# A nanobody against a plasmid stabilization protein

The target was a plasmid stabilization protein from Sphingobacteriaceae, or possibly one domain of it. The binding site lay mostly on helices and on a strand near the N-terminus.

Target sequence: MKLEVRWTPNAEQTFDVIYQFVLEQWGFEIAENLKLKILKTLDQISEQPFLFQESSLKDVRKAVISKYTSLFYEVLENHILLVFFWDNRQQPIF

Starting nanobody (VHH) sequence: QVQLQESGGGLVQPGGSLRLSCSASGSTSSINKLGWYRQALGKQRELVANISSRGFPIYIDSVKGRFTISRDNAKNMVYLQMNSLKPEDTAVYFCNAEIYRSSGSYKFTQYWGQGTQVTVSS

A model of the two together, with the target as the first chain:
Amino acid sequence: MKLEVRWTPNAEQTFDVIYQFVLEQWGFEIAENLKLKILKTLDQISEQPFLFQESSLKDVRKAVISKYTSLFYEVLENHILLVFFWDNRQQPIF
Amino acid sequence: QVQLQESGGGLVQPGGSLRLSCSASGSTSSINKLGWYRQALGKQRELVANISSRGFPIYIDSVKGRFTISRDNAKNMVYLQMNSLKPEDTAVYFCNAEIYRSSGSYKFTQYWGQGTQVTVSS
């Protein structure tokens, strides 16, 4: 059974910032490939909500999207809640 | 369901200006990005600019400084002000909307207008 995936405003904003950076640094094709990697990861989480390990944040799991991008999400009763995207080149404190 | 309708295309001389408009209707409150792509004869469709619901514009390098994208969320409109037009800008310009929404396996849903022709010729 697949759980619905929902975006928080913070997840939308952090994705937009990362997408803009990737677009500026490596161009449109690479930025669009980030979207494809995200889609694949969301499909995995939707089908296997607990596939990725818990993070240091209570009840928040961490999915590594790519070398440069991670997704933090929660598994709720009826859906997956995307909390934020993170640039892995920063020191992970989460 | 989102429907998009472009307007404002036309024939203009090099160095001229055009303003493209796109009206969005339907389920517009969930649109995360509105933008413009273009497709020249014999080429693939490419991003020109987009703008998030929070007002973050993104441009490709070839149009920076010449084109300005803006968005009116109350009217569900997106605009592309095109200045200093060049023959290389000749293309069909498509309005695009993107929604960060899940239904089963779907995460990024895109909607497209029918396009408006921009021709830059002397």

All structures and binding effects here were predicted by computation, and none was measured experimentally. Residues are numbered sequentially along each chain, without an antibody numbering scheme.

In the starting model, the binder's CDR3 loop covered the target's strand at V5 and W7 and reached the helical residues F15, K35 and L39. CDR1 supplied polar contacts, with N32 hydrogen bonding to target E12 and K33 forming a salt bridge with target D16. CDR2 lay along the helix from D16 to Q20, while framework residues Y37 and L47 rested on target F28. Each trial altered the running best, initially this design.

## CDR3 and the helical face

Trial 1 combined Y100N and S102R in CDR3. Y100 had packed against target W7 and E12, while S102 touched target V5 and hydrogen bonded to its backbone. Computed binding went down. The variant could not be placed reliably, so its contacts were unknown. Losing an aromatic ring or crowding the strand with arginine could each have contributed.

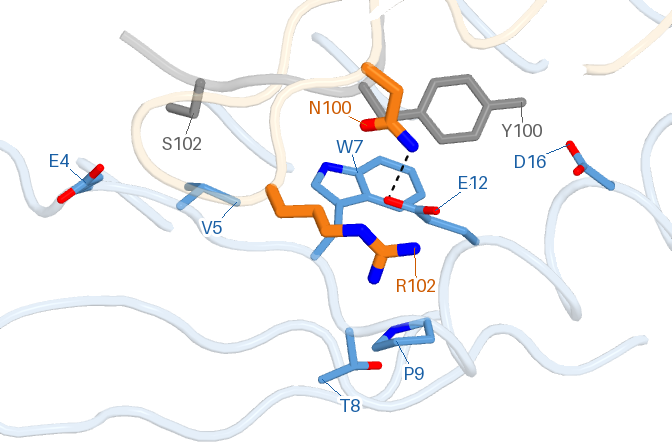
Y100N and S102R near target V5, W7 and E12, with old side chains in gray, new ones in orange and target residues in blue. In every panel, a dashed line is a polar contact in that particular model; the text follows the consensus of the predictions, so the two can differ.

Trial 2 paired Y100L with G104R, replacing the ring beside target W7 and E12 and a CDR3 glycine that grazed target S46. The variant was predicted to bind more weakly, and its position was uncertain. Leucine lacks tyrosine's flat face and arginine lacks glycine's backbone freedom, but the effects could not be separated.

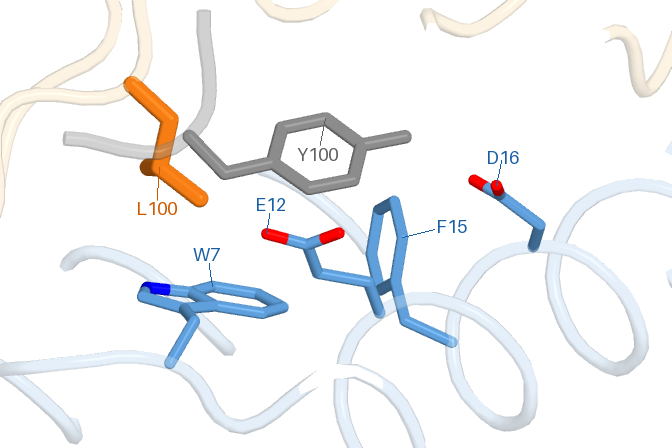
Y100L beside target W7, E12, F15 and D16.

Trial 3 introduced E98W and F108W in CDR3. E98 had formed a salt bridge with target K35, and F108 had nestled among target W7, F15, K35 and L39. Predicted affinity fell, and no dependable structure emerged. The pair removed a charge partner and added considerable bulk, either of which might have disturbed the fit.

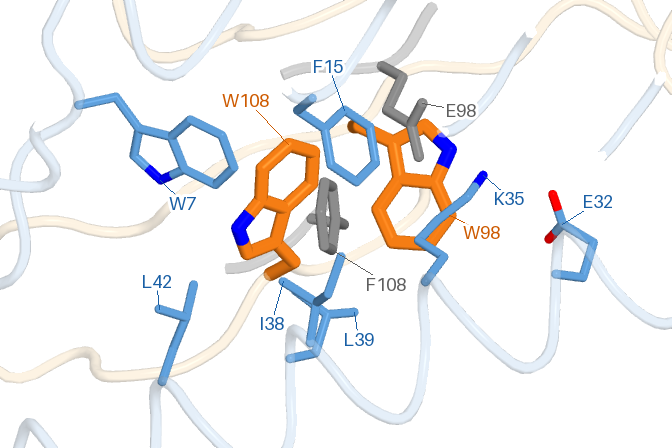
E98W and F108W with target W7, F15, E32, K35 and L39.

In trial 4, I58V shortened a CDR2 side chain that lay against target Y19 and Q20. The substitution was computed to be unfavorable. Valine, one carbon smaller, may have reached the helix less well, although the complex was too uncertain to show this.

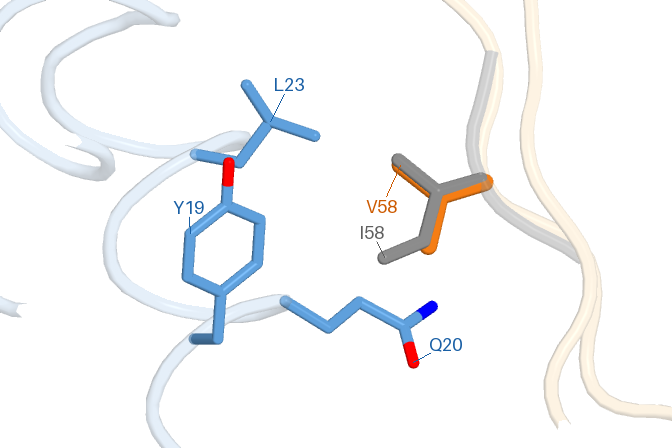
I58V, laid onto the earlier design's pose, near target Y19, Q20 and L23.

Trial 5 made Y100V alone, at the contact with target W7 and E12. Computed binding dropped, again without a trustworthy pose. This time the loss belonged to position 100, suggesting that a small branched side chain could not replace the broad ring. The starting design remained the running best.

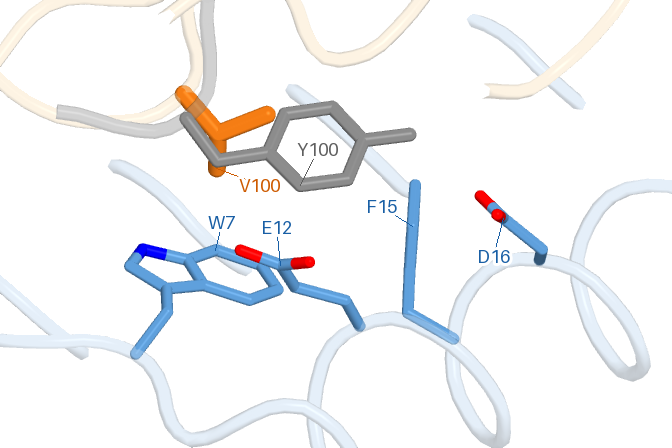
Y100V, laid onto the earlier design's pose, beside target W7, E12, F15 and D16.

## CDR2 and the edges of the site

Trial 6 made S53R at a CDR2 serine with no lasting target contact. Predicted affinity rose, and the variant became the running best. R53 formed a salt bridge with target E12, so the gain plausibly came from a long, positive side chain reaching an acid that serine could not. Elsewhere, binder Y106 gained packing against target S46, and binder S105 lost its hydrogen bond to target K2.

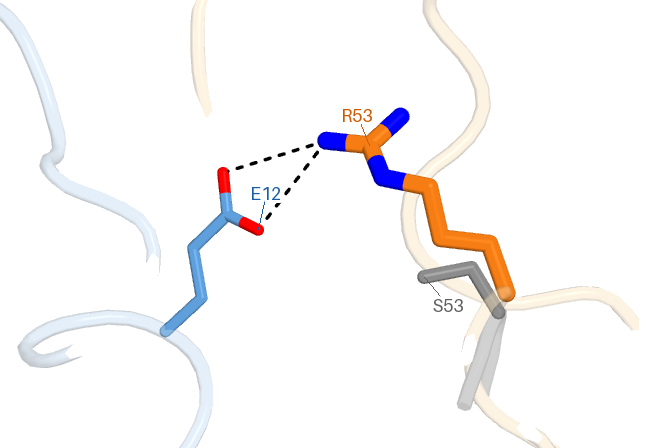
S53R and target E12.

In trial 7, Y59V replaced a CDR2 tyrosine that only brushed target L23. Computed binding was essentially unchanged, and the substitution was not kept. V59 made no consistent contact, while binder R54 picked up packing against target P9. The tyrosine apparently contributed little to the interface.

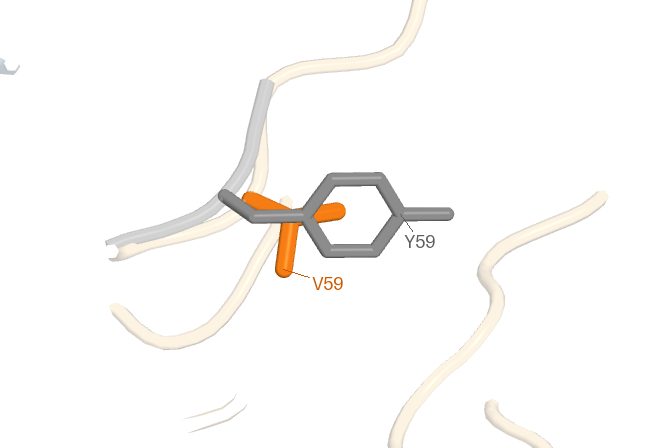
Y59V, with no target residue close enough to be drawn.

Trial 8 made Y106K in CDR3, where the tyrosine lay against target V5, L42 and S46. This design was predicted to bind more weakly. The lysine found no steady partner, and binder F56 lost its packing against target V17 and Q20. A flexible, charged side chain was probably a poor match for the nonpolar surface of V5 and L42.

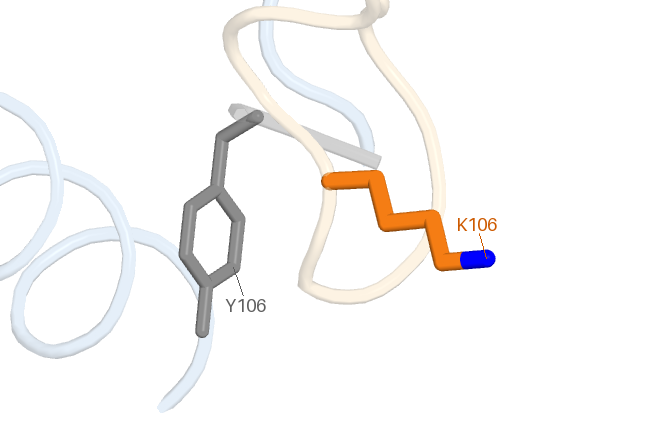
Y106K, with the old binder laid onto the new pose and no target residue near enough to be drawn.

Trial 9 introduced R54T at a CDR2 arginine in marginal contact with target Q13. Predicted affinity held about level, so the running best still carried only S53R. T54 did not engage the target, and binder F56 lost contact with target Q20. In this design, position 54 seemed to have little to lose.

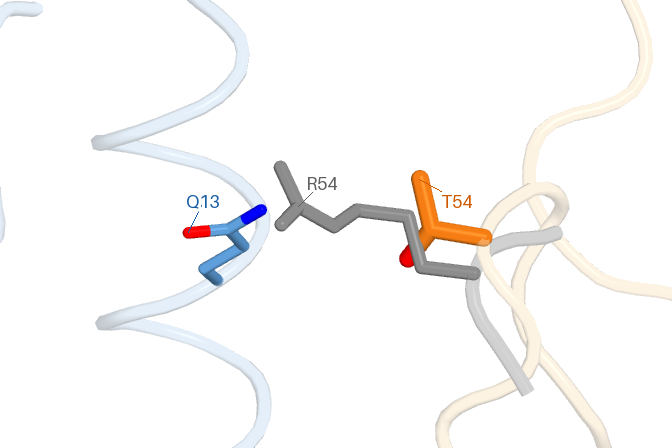
R54T near target Q13.

## CDR3 between strand and helix, and its CDR2 neighbors

Trial 10 made F108Q, exchanging the ring that packed against target W7, K35 and L39 for a polar amide. Computed binding went up sharply, and F108Q joined S53R in the running best. Q108 hydrogen bonded to target E32 and K35, a pairing that suits an amide because it can both donate and accept.

The surrounding contacts also rearranged. Binder Y106 now hydrogen bonded to the backbone of target V5, and binder R54 met target P9 and took over the E12 salt bridge from R53. Binder N32 and Y100 lost their contacts with target E12, Y100 also left target W7, and binder E98 came close to the like-charged target E32. The gain may therefore have reflected the whole arrangement as well as glutamine's own bonds.

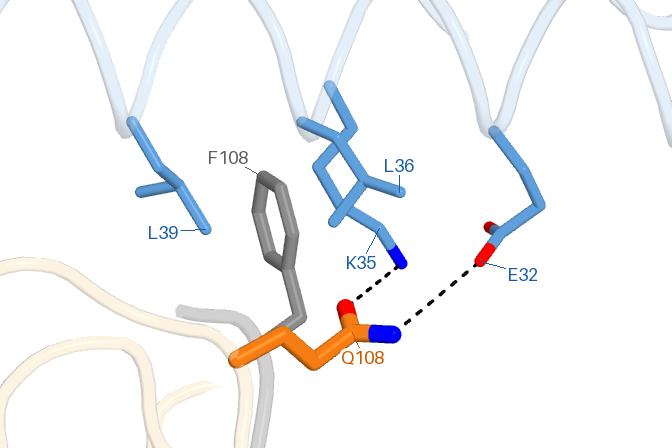
F108Q near target E32, K35, L36 and L39, with the old binder laid onto the new pose.

Trial 11 combined F56L and Y106F. In CDR2, F56 had covered target D16, V17 and Q20. Y106 had packed against target V5, L39, L42 and D43, bonding to the V5 backbone and, through its own backbone, to D43. Predicted affinity fell steeply. L56 retained only D16, F106 kept everything except the hydrogen bond to V5, and binder R54 lost its salt bridge with target E12. Either substitution could have been costly.

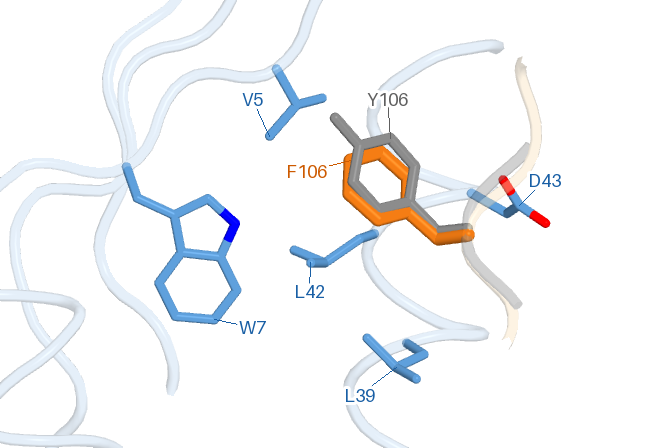
Y106F among target V5, W7, L39, L42 and D43.

Trial 12 coupled R53S with Y106F. By now R53 had no stable target partner, whereas Y106 was bonded to the target's strand. The pair was computed to be strongly unfavorable. S53 only skimmed target E12, F106 kept its packing but not the V5 hydrogen bond, and binder Q108 lost its bond to target E32. The missing bonds offered a likely explanation, leaving the role of R53S unresolved.

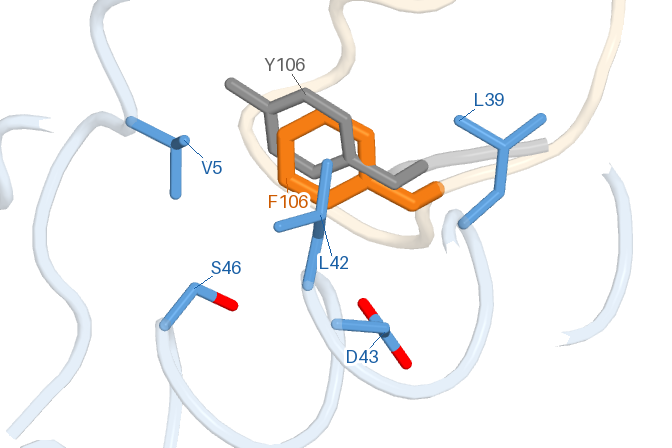
Y106F beside target V5, L39, L42, D43 and S46.

Trial 13 made Y106F alone, removing just the hydroxyl that bonded to the backbone of target V5. Computed binding went down by a large margin. The ring's packing and the backbone bond to target D43 both survived, which suggested that this arrangement of the interface depended heavily on the hydroxyl. Y106F was thus enough to produce a large loss without F56L or R53S.

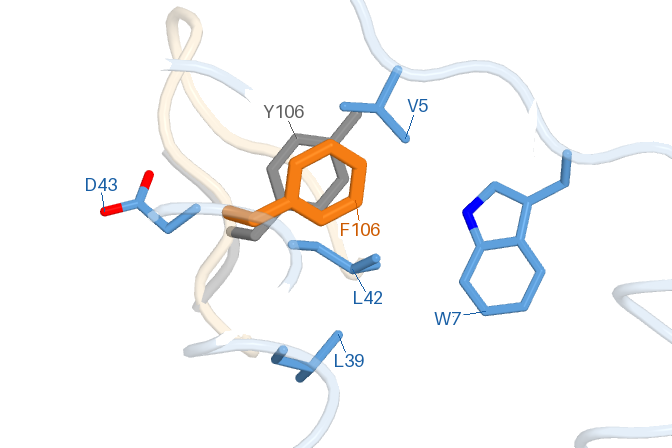
Y106F with target V5, W7, L39, L42 and D43.

In trial 14, R101P replaced a CDR3 arginine that scarcely reached target E4 and V5. The variant was predicted to bind much more weakly. P101 packed against target W7 and L39 and made a backbone hydrogen bond to W7, but the binder shifted. Its N32, K33 and I58 gained contacts with target D16, Y19 and L23, respectively, while K33 lost its salt bridge with D16 and R54 its packing against P9 and E12. Proline's rigid backbone may have won local contacts at the expense of the wider fit.

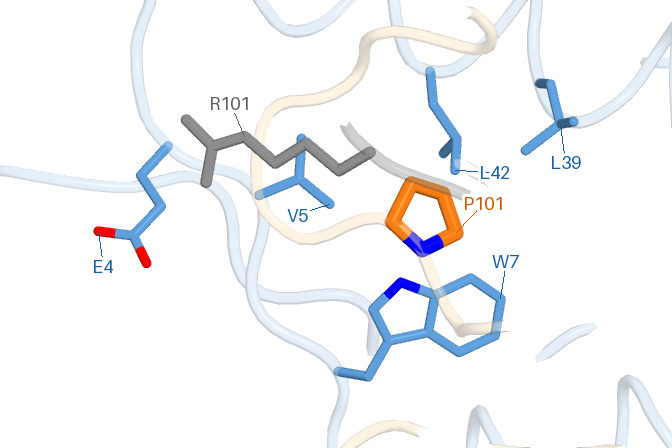
R101P near target E4, V5, W7, L39 and L42.

Trial 15 made Y106E, replacing the tyrosine set against target V5, L39, L42 and D43. Predicted affinity dropped markedly, and the binder's placement was unresolved. An acid would probably be ill suited to these nonpolar residues and repelled by D43.

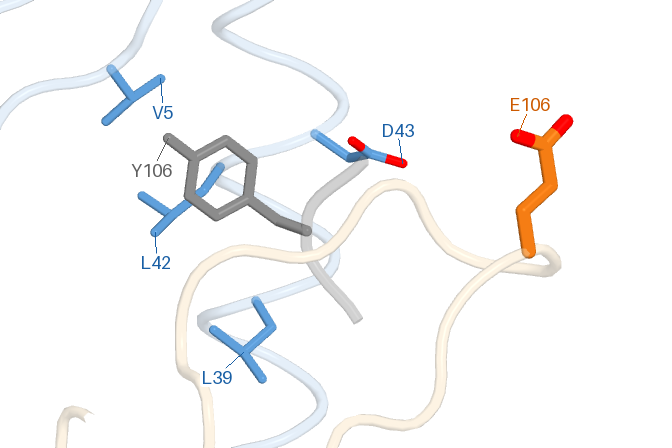
Y106E, laid onto the earlier design's pose, among target V5, L39, L42 and D43.

Trial 16 joined G104W with Y106I. The backbone of G104 had hydrogen bonded to target K2, near the tyrosine's contacts with V5, L39, L42 and D43. Computed binding fell far below that of the running best, with no reliable geometry to inspect. Tryptophan might have strained the loop, and isoleucine offered neither ring nor hydroxyl, but neither effect was isolated.

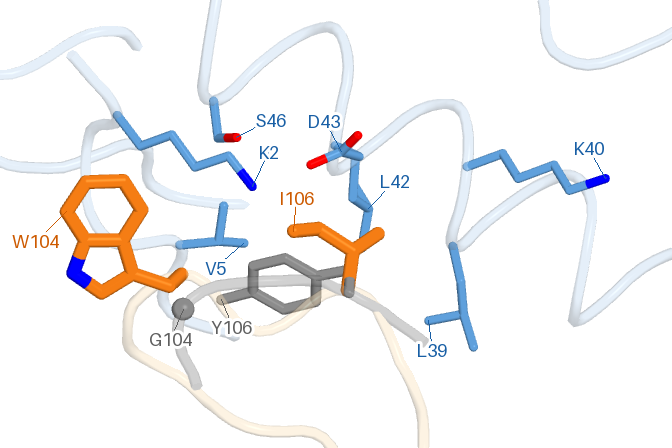
G104W and Y106I near target K2, V5, L39, L42 and D43.

Trial 17 made E98D and S105T in CDR3. E98 had formed a salt bridge with target K35 while lying near target E32, and S105 had lightly touched target K2 and D43. Together they were computed to be highly unfavorable. No credible pose was available to explain so large a loss from such conservative changes, though a shorter acid might have struggled to reach K35.

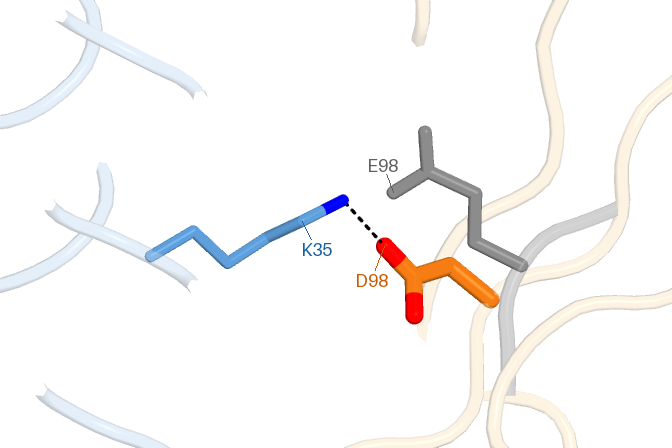
E98D and target K35.

Trial 18 combined R54W and E98F. R54 had packed against target P9 and E12 and paired with the latter's charge, while E98 paired with target K35. Predicted affinity fell heavily, and the complex could not be modelled with confidence. Neither aromatic residue could preserve a salt bridge, a plausible cause of the loss. The running best still carried S53R and F108Q.

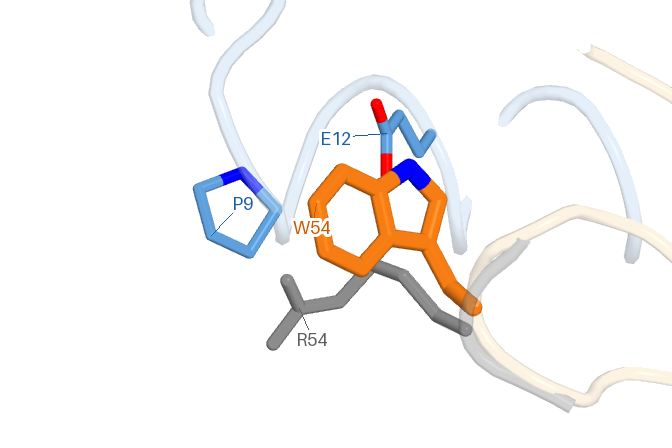
R54W, laid onto the earlier design's pose, beside target P9 and E12.

Trial 19 paired Y106F with Q108F, replacing the tyrosine bonded to the backbone of target V5 and the glutamine bonded to target E32 and K35. The variant was predicted to bind more tightly and became the running best. F106 packed against target V5, W7, L39 and L42, and F108 against W7, K35 and L39. Binder N32 regained its bond to target E12, and Y100 its packing against W7 and E12, while binder R54 left E12 and I58 left target Y19.

The two phenylalanines probably formed a shared nonpolar surface over target W7 and L39. This would explain why Y106F, so costly alongside Q108, was favorable alongside F108: the hydroxyl seemed to matter in one arrangement and to be dispensable in the other.

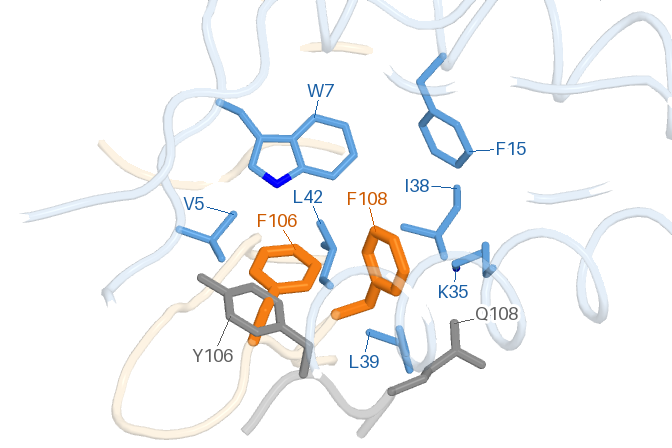
Y106F and Q108F among target V5, W7, F15, K35, L39 and L42.

## The interface as a whole

The design from trial 19 was the best overall and was predicted to bind far more tightly than the start. Because position 108 had returned to phenylalanine, it differed only by S53R and Y106F. Its interface was modelled with confidence.

Final sequence: QVQLQESGGGLVQPGGSLRLSCSASGSTSSINKLGWYRQALGKQRELVANISRRGFPIYIDSVKGRFTISRDNAKNMVYLQMNSLKPEDTAVYFCNAEIYRSSGSFKFTQYWGQGTQVTVSS

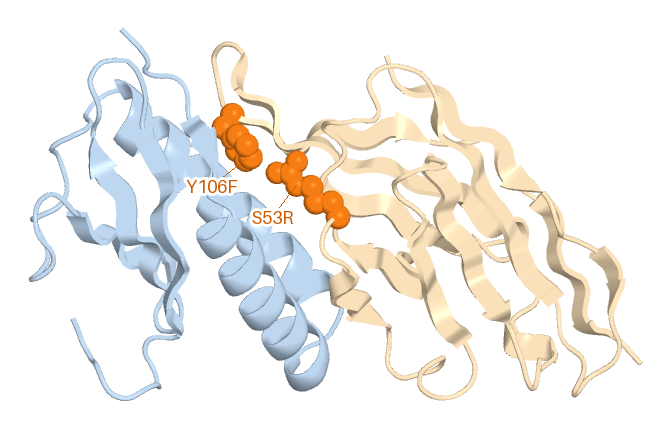
The whole final complex, with the target in pale blue, the binder in pale orange and the side chains changed by S53R and Y106F as orange spheres.

The predictions favored aromatic CDR3 side chains over the target's nonpolar patch of V5, W7, L39 and L42, supplied by binder Y100, F106 and F108. Positions 106 and 108 were best chosen together: glutamine at 108 called for tyrosine at 106, but phenylalanine at both gave the highest predicted affinity. Nearby, the small polar S102 and S105 hydrogen bonded to the target's V5 backbone and to K2 and D43, respectively.

Around this patch, the favored design matched charges, pairing binder R53 with target E12, K33 with D16, K64 with E24 and E98 with K35. Binder N32 and R54 added hydrogen bonds to target E12 and Q13. Hydrophobic F56 and I58 covered the helix around target V17 and Q20, and Y37 and L47 covered target F28, although several of these supporting positions were never varied.

The predictions argued against a charge at 106, smaller side chains at 58 or 100, and proline at 101. Replacing E98 or G104 also accompanied weaker computed binding, though only in paired substitutions. Overall, they favored a binder that laid aromatic rings on the nonpolar patch and reached the surrounding charges with long, oppositely charged side chains.